# Redesigning a nanobody against a bacterial helix-turn-helix regulator

Our target was a bacterial helix-turn-helix transcriptional regulator: MHRHYTTFGQRIRTLRIAKGYTLREFARLLDVSPTYISQIEQDRSNPPAEERIVRMSELFGLDADELLAHAGRVADDLPAIIRREPRALATFLRTANGLSADAITRLTQQAQDLQHERDSNDHDDPGCPLPGQETD

Our starting binder was this nanobody, numbered sequentially along its chain: QVQLVESGGGLVQAGGSLRLSCAASGSTSSIDSMGWYRQAPGKERELVAAIILTTGSTYYADSVKGRFTISRDNAKNTVYLQMNSLKPEDTAVYYCAAESEDDDNDYWGQGTQVTVSS

Folding the sequences together gives this model.
């Protein structure tokens, strides 16, 4: 009954070593102490705040959302996006739960296509004599 | 607490091979990873290869993949770097490094020169 999983600290250590950063170099690049990095890597400290995790992802050449997810977090802008259409987006996310990465990519493309279609259609509004209005 | 001694460097013609050794002594039970770095004159030090001693996982710089192999001696606290198909661009001082989880410190050897002539 043993479950094997990688903690945030274990992941950071693996990524750091793979990129060739020593403990002291990595700490310097993040403007923290080597002891603090060691405590994170040993799971003796909680994952750092989002800004530092984003900086770590830049140093590793990784997507920040992936590293944030490993810390049990989502990017700070996502809750506000969900709150713009809370029922529809919550339903969408619950419905999409469990789809493959390929399926999610296809849905993302469909959303992009709808965004482009909406942008193209905003130019025709006959009968509305508005002052010049810039794009959003 | 940890001493690292490199050996195996020298002069070799392009296409040749060398094997570097790094022996660790002292408080070695706390060492969790070891690796090889290199630095050419006027350039930044770069990772060549690393091994996590507890899992055996290995990592390589893209510039050496397929040509270099890091390994460990299970009976000794020694890691090796087998360097094959050497190129003039591999010329550098090669340093062994180890990390200890007990004292949050990086340990370094004195370095060994590798020179690849064309």
């Amino acid at each position: 009954m043993h479950r094997h999983y990688t903690t945030f600290g274990q992941r950071i250590r693996t990524l750091r070593i793979a990129k060739g950063y020593t403990l002291r170099e990595f700490a310097r690049l993040l403007d923290v102490s080597p002891t603090y990095i060691s405590q994170i890597e040993q799971d003796r400290s909680n994952p750092p705040a989002e800004e530092r995790i984003v900086r770590m992802s830049e140093l590793f050449g990784l997507d920040a959302d992936e590293l944030l997810a490993h810390a049990g977090r989502v990017a700070d802008d996502l809750p506000a996006i969900i709150r713009r259409e809370p029922r529809a987006l919550a339903t969408f996310l619950r419905t999409a739960n469990g789809l493959s990465a390929d399926a999610i990519t296809r849905l993302t493309q469909q959303a992009q296509d709808l965004q482009h279609e909406r942008d193209s259609n905003d130019h025709d509004d006959p009968g509305c004599p508005l002052p010049g209005q810039e794009t959003d | 607490q940890v001493q690292l001694v490199e050996s195996g460097g020298g002069l070799v013609q392009a296409g040749g091979s060398l094997r570097l050794s790094c022996a660790a002594s002292g408080s070695t039970s706390s060492i969790d990873s070891m690796g090889w770095y290199r630095q050419a004159p006027g350039k930044e030090r770069e990772l060549v290869a690393a091994i996590i001693l507890t899992t055996g996982s290995t990592y390589y710089a893209d510039s050496v993949k397929g040509r270099f192999t890091i390994s460990r001696d299970n009976a000794k606290n020694t890691v090796y770097l087998q360097m094959n198909s050497l190129k003039p661009e591999d010329t550098a001082v090669y340093y062994c490094a180890a990390e200890s989880e007990d004292d949050d410190n990086d340990y370094w050897g004195q370095g060994t020169q590798v020179t690849v002539s064309s």

Every structure and binding effect here was a computed estimate, which only experiments could confirm.

Let's begin with the site, a stretch of target helices and loops. The binder's CDR2 residues I52 and Y59 lay against target I17, while framework Y37 and L47 rested on target G20 and W108 on target T22. Salt bridges joined binder D32, E99 and R45 to target R13, R16 and E25, respectively. In CDR3, D104, N105 and D106 made hydrogen bonds to target S38 and the T22–R24 segment.

Each design made one substitution in the parent, meaning the best binder up to that point, and was compared with it.

## E101L

With E101L, the binder was predicted to hold the target more firmly. This CDR3 glutamate had only grazed target Q42, whereas leucine settled against it. The gain may have come from that closer fit, or from removing a negative charge near target E41. This design became the parent.

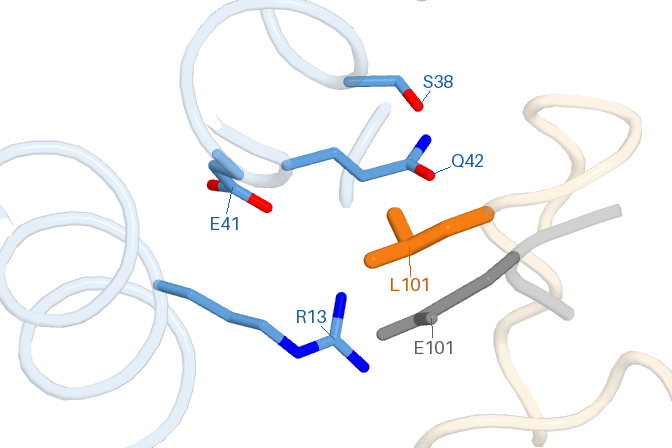
E101L near target R13, S38, E41 and Q42, with the old side chain gray, the new one orange and target residues blue. Dashes in these pictures mark polar contacts in a single prediction; the description keeps to bonds found in a majority of the models.

## L101Q

The bottom line on L101Q was that predicted binding was unaffected. Glutamine leaned on target Q42 as leucine had. Since it is polar and shaped like glutamate, the earlier gain probably owed more to losing the charge than to adding a hydrophobic group. Leucine stayed.

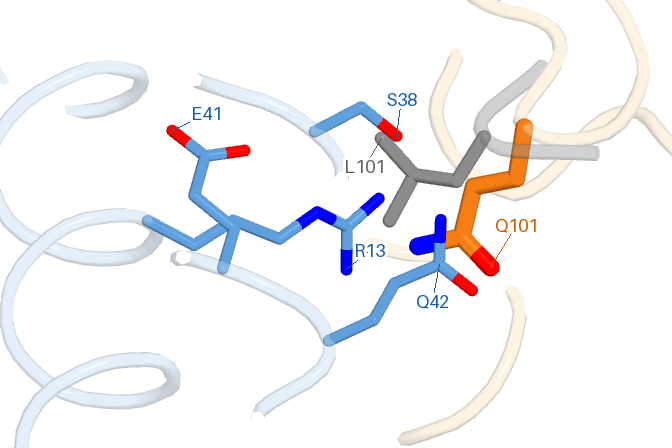
L101Q with target R13, S38, E41 and Q42.

## N105F

When introduced into CDR3, N105F had essentially no effect on modelled binding. The asparagine's hydrogen bond to target R24 gave way to a phenyl ring lying against that arginine. Binder D102 gained a salt bridge to target R44, while D104 eased away from target S38 and D106 lost its bond to the R24 backbone. These changes may have cancelled out, and N105 was kept.

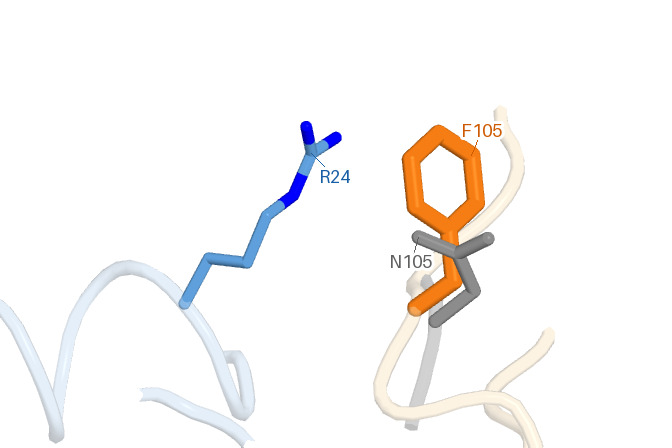
N105F beside target R24.

## A50S

With A50S, predicted affinity fell sharply. This CDR2 alanine had just brushed target I17, and the serine design could not be placed reliably on the target. A hydroxyl may be unwelcome beside that hydrophobic side chain, but so light a contact hardly explained so large a loss. Alanine remained.

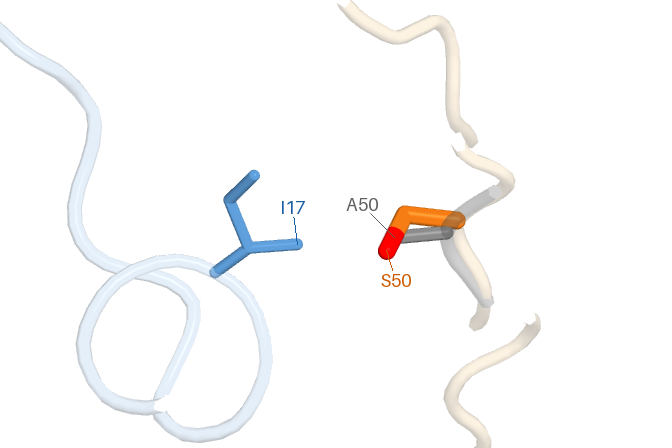
A50S beside target I17, with the variant laid onto the parent's pose.

## D106Y

Under D106Y, computed binding was far worse. In CDR3, the aspartate had nestled against target T22 and hydrogen-bonded to it and to the backbone of L23 and R24. Tyrosine yielded no trustworthy binding geometry. A bulky neutral ring presumably could not replace a carboxylate among those hydrogen-bond donors, and the parent stood.

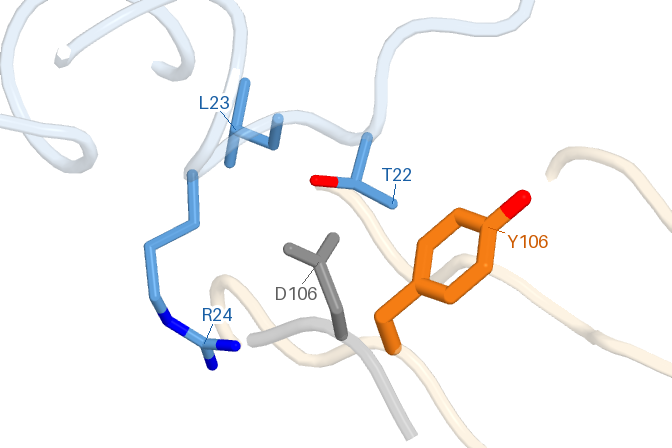
D106Y with target T22, L23 and R24.

## Y59M

With Y59M, the binder was expected to hold the target about as firmly. The CDR2 tyrosine had covered target T14, I17 and A18, and methionine kept I17 and A18. The hydrogen bonds from binder Y37 and D106 to the backbone of target G20 and R24 also dropped out. The ring seemed dispensable, but with no gain, tyrosine stayed.

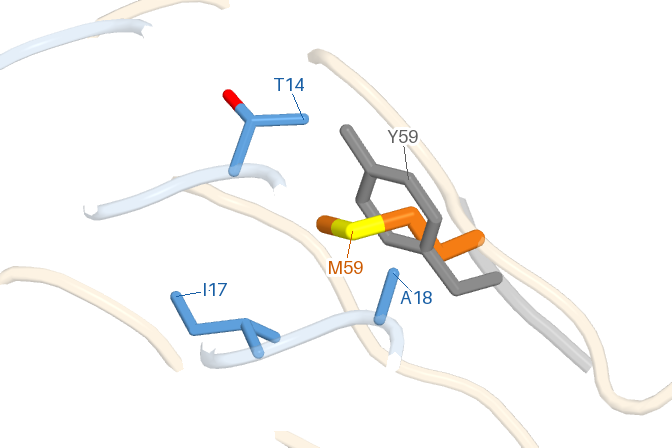
Y59M against target T14, I17 and A18.

## D106I

For D106I, the bottom line was much poorer predicted binding, with no dependable pose. Isoleucine is far smaller than tyrosine, so bulk alone was an unlikely explanation. Its side chain cannot accept hydrogen bonds, which pointed to the aspartate's polar grip on target T22, L23 and R24. D106 was retained.

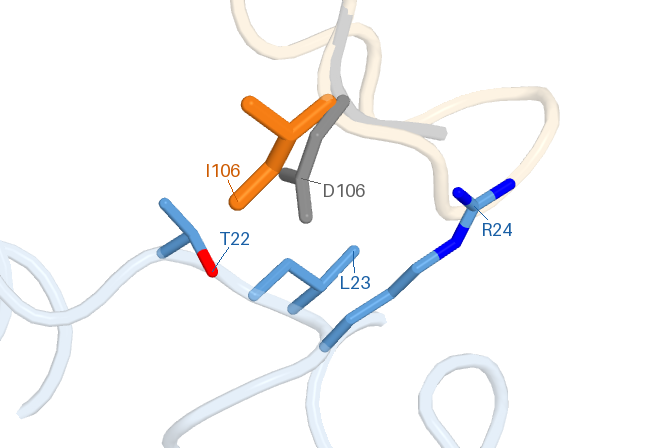
D106I near target T22, L23 and R24, with the variant laid onto the parent's pose.

## Y59A

Introducing Y59A left predicted binding about the same. Alanine reached only target A18, giving up tyrosine's contacts with T14 and I17, and binder D106 lost its bond to the target R24 backbone. Apparently a methyl group was enough here. The parent did not change.

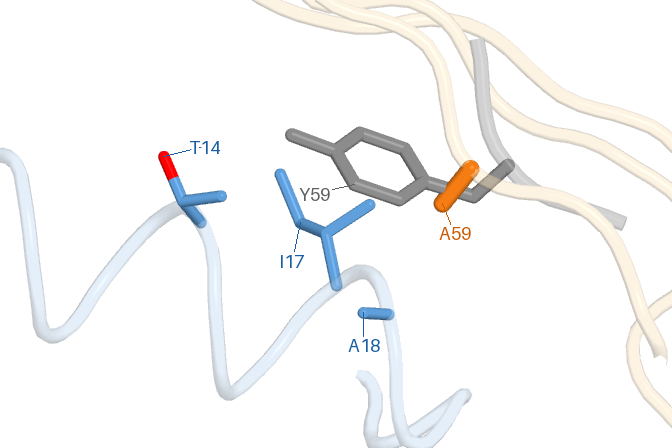
Y59A with target T14, I17 and A18.

## Y59G

With Y59G, modelled affinity dropped steeply, and no convincing complex emerged. Losing tyrosine's contacts with target T14 and I17 could hardly be the whole reason, since alanine had lost them too. Glycine may have loosened the binder's backbone, or removed the last useful contact with target A18. It was not kept.

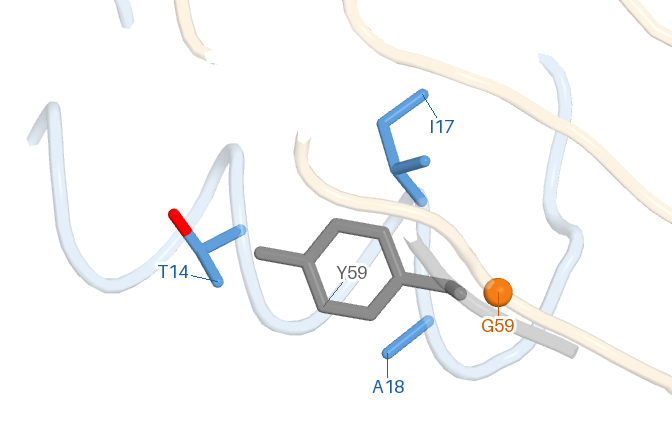
Y59G with target T14, I17 and A18.

## S33W

Under S33W, predicted binding was worse. This CDR1 serine had sat at the fringe of target R13 and I17. Tryptophan pressed against I17, and binder E99 gained contact with target L23. Those additions did not explain the loss, though a large rigid ring may have been awkward to accommodate. Serine stayed.

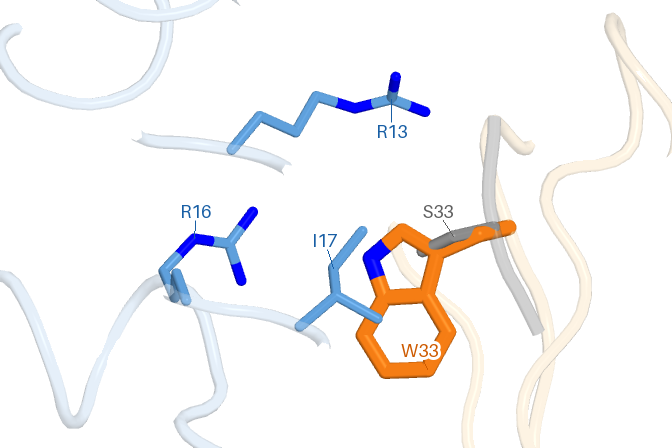
S33W near target R13, R16 and I17.

## S33D

With S33D, the modelled binder held the target less firmly. Aspartate went beyond serine's light touch, forming a salt bridge with target R13 and contacting I17. However, binder D104 lost its close fit to target S38, and D106 its bond to the R24 backbone. Binder D32 had already paired with R13 in the starting design, so a neighboring acid perhaps had little to offer. The substitution was dropped.

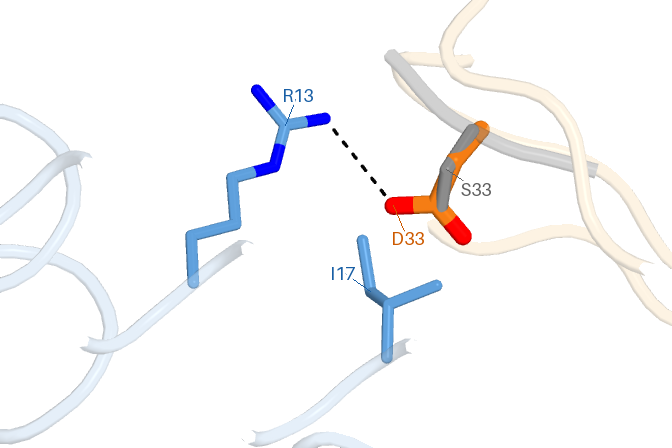
S33D with target R13 and I17.

## A50Y

The bottom line on A50Y was poorer computed binding. Tyrosine made fuller contact with target I17 than alanine had, and binder Y59 gained a hydrogen bond to target T14, but binder Y37 lost its bond to the G20 backbone. Taken with serine, this suggested that the position suited a small nonpolar group, and alanine was kept.

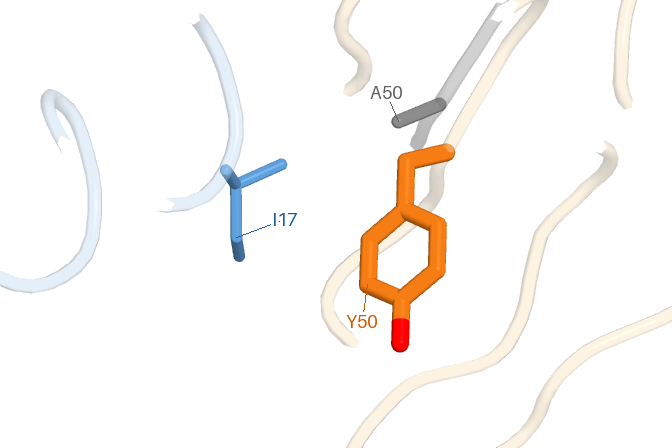
A50Y beside target I17.

## D102Y

When introduced into this binder, D102Y severely impaired predicted binding, leaving its placement uncertain. This CDR3 aspartate had no persistent target contact in the parent, so the contacts offered no explanation. It may have supported the loop's shape or been attracted to target R44, as in the N105F design. The parent was unchanged.

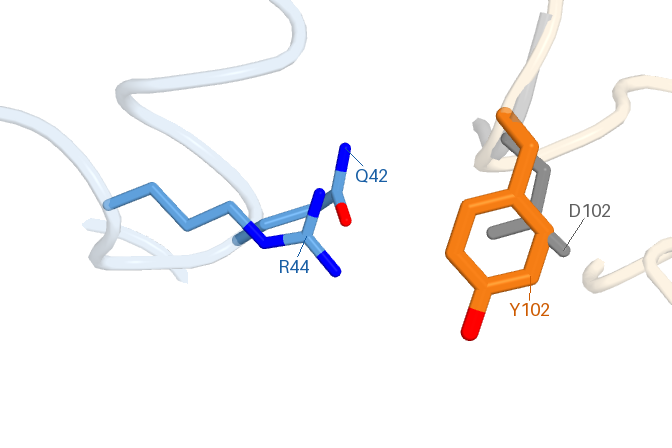
D102Y near target Q42 and R44.

## Y59H

With Y59H, expected affinity fell. Histidine kept tyrosine's contacts with target I17 and A18 and lost T14, just as methionine had done without penalty. The difference may have been the cost of placing a polar ring against nonpolar side chains. Tyrosine remained.

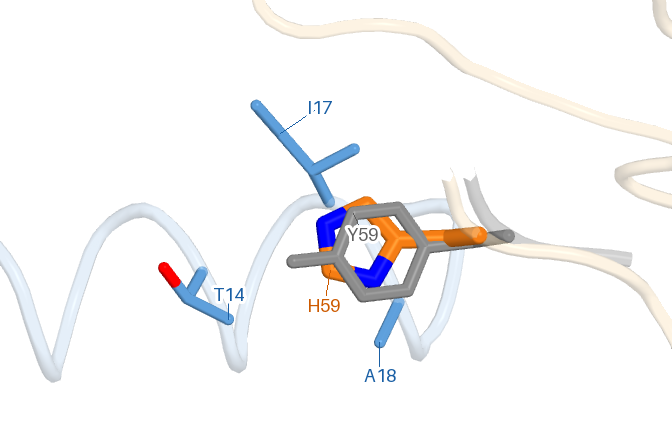
Y59H against target T14, I17 and A18.

## S33K

Under S33K, predicted binding was essentially unaffected. Lysine lay along target I17, which serine had only skimmed, but brought its positive charge close to target R16. Contact and repulsion may have balanced. Notice that a like charge was tolerated where a salt bridge had fared worse, so charge pairing was a poor guide here. S33 stayed.

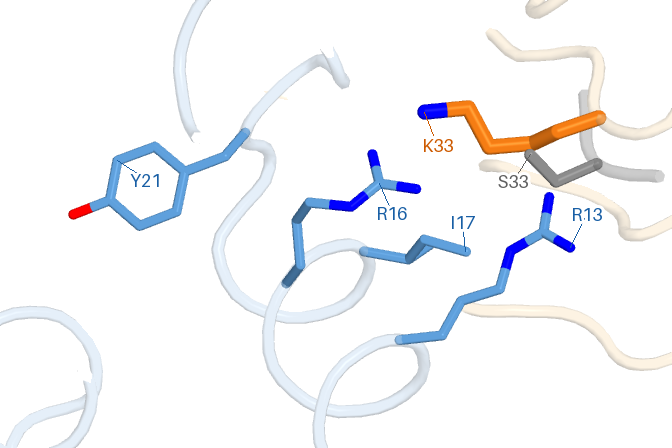
S33K among target R13, R16, I17 and Y21.

## Y59Q

With Y59Q, the binder was predicted to hold the target less firmly, and in a different pose. Glutamine left tyrosine's patch on target T14, I17 and A18, instead touching target V32 and Y36 and hydrogen-bonding to the backbone of target S33. As with histidine, a polar group seemed ill suited to the original patch. This design was set aside.

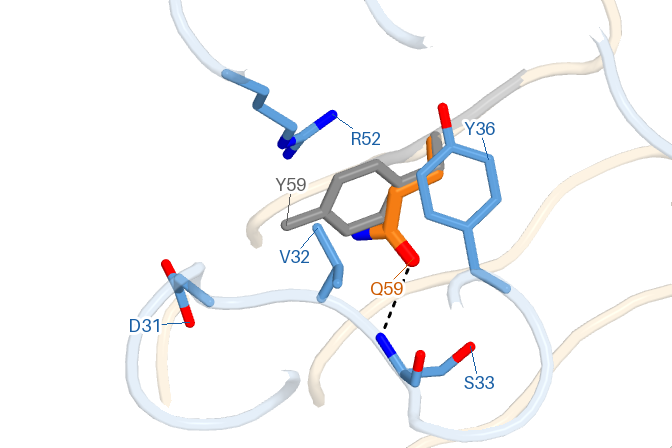
Y59Q near target D31, V32, S33, Y36 and R52, with the old binder laid onto the new pose.

## D106E

For D106E, the bottom line was improved predicted binding. Glutamate kept the hydrogen bonds to target T22 and the R24 backbone, and although the bond to the L23 backbone was not seen, it now also rested against R24. The extra methylene plausibly added reach while preserving the carboxylate that tyrosine and isoleucine lacked. This design, carrying E101L and D106E, became the parent.

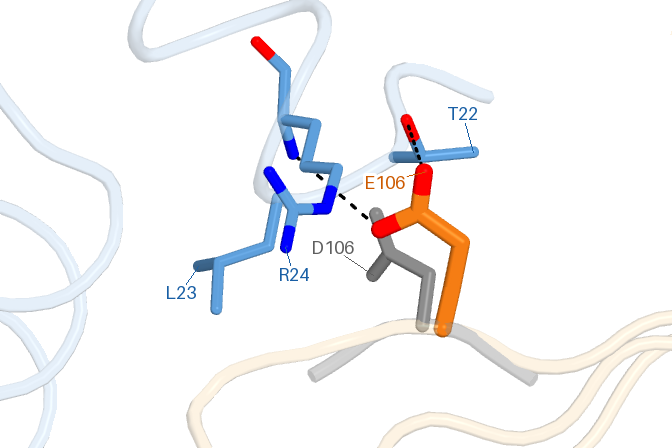
D106E with target T22, L23 and R24.

## D104A

Introducing D104A improved modelled binding. In the new parent, this CDR3 aspartate had hydrogen-bonded to target T35 and S38. Alanine gave up those bonds and tucked against target P34 and T35. Binder E99 and L101 both gained contact with target L23, although E99 lost a bond to its backbone and came near the like-charged target E41. Perhaps the aspartate's bonds had not repaid the cost of stripping water from its charge, and a methyl let the loop settle closer. D104A was carried forward.

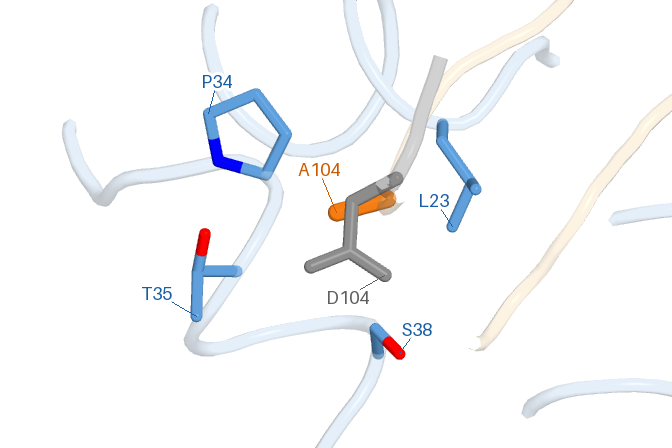
D104A with target L23, P34, T35 and S38.

## The design with E101L, D104A and D106E

The best design overall combined these three CDR3 substitutions: QVQLVESGGGLVQAGGSLRLSCAASGSTSSIDSMGWYRQAPGKERELVAAIILTTGSTYYADSVKGRFTISRDNAKNTVYLQMNSLKPEDTAVYYCAAESLDDANEYWGQGTQVTVSS

It was predicted to bind far better than the starting nanobody, though its interface was modelled with only moderate confidence.

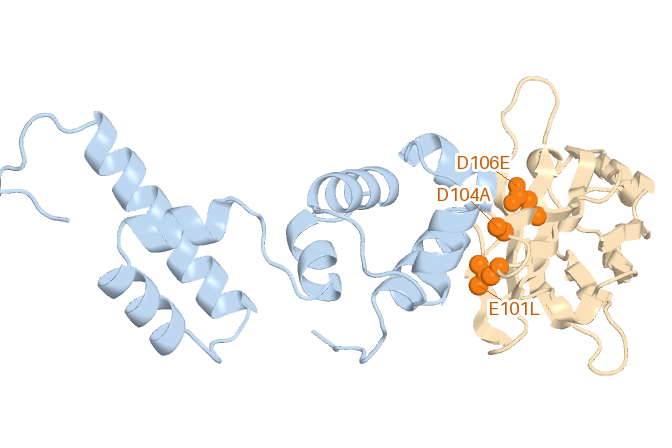
The final complex, with the target pale blue, the binder pale orange and side chains that differ from the start as orange spheres.

## What this target wants from a binder

Above all, the predictions favored a carboxylate at binder position 106, preferably glutamate. In the final model it bonded to target T22 and the L23 and R24 backbone, and formed a salt bridge with R24. They also favored an uncharged residue at 101, where leucine met target R13, L23 and Q42, and alanine over aspartate at 104, facing target P34 and T35. Aspartate was worth keeping at 102, where it ended up paired with target R44, while 105 accepted asparagine or phenylalanine.

Around target I17 and A18, the predictions favored alanine at binder 50 and tyrosine, methionine or alanine at 59, and nothing tried beat serine at 33. The remaining support came from binder positions that were never varied: Y37 and L47 on target G20, I52 on I17, W108 on T22, the D32 backbone on R13, and the salt bridges from R45 to E25 and E99 to R16.

The predictions argued against tyrosine or isoleucine at binder 106, tyrosine at 102, serine or tyrosine at 50, glycine, histidine or glutamine at 59, and tryptophan or aspartate at 33. Adding contacts was no guarantee of progress. What they favored was keeping the acid that gripped the target's backbone while replacing the acids at 101 and 104 with neutral side chains.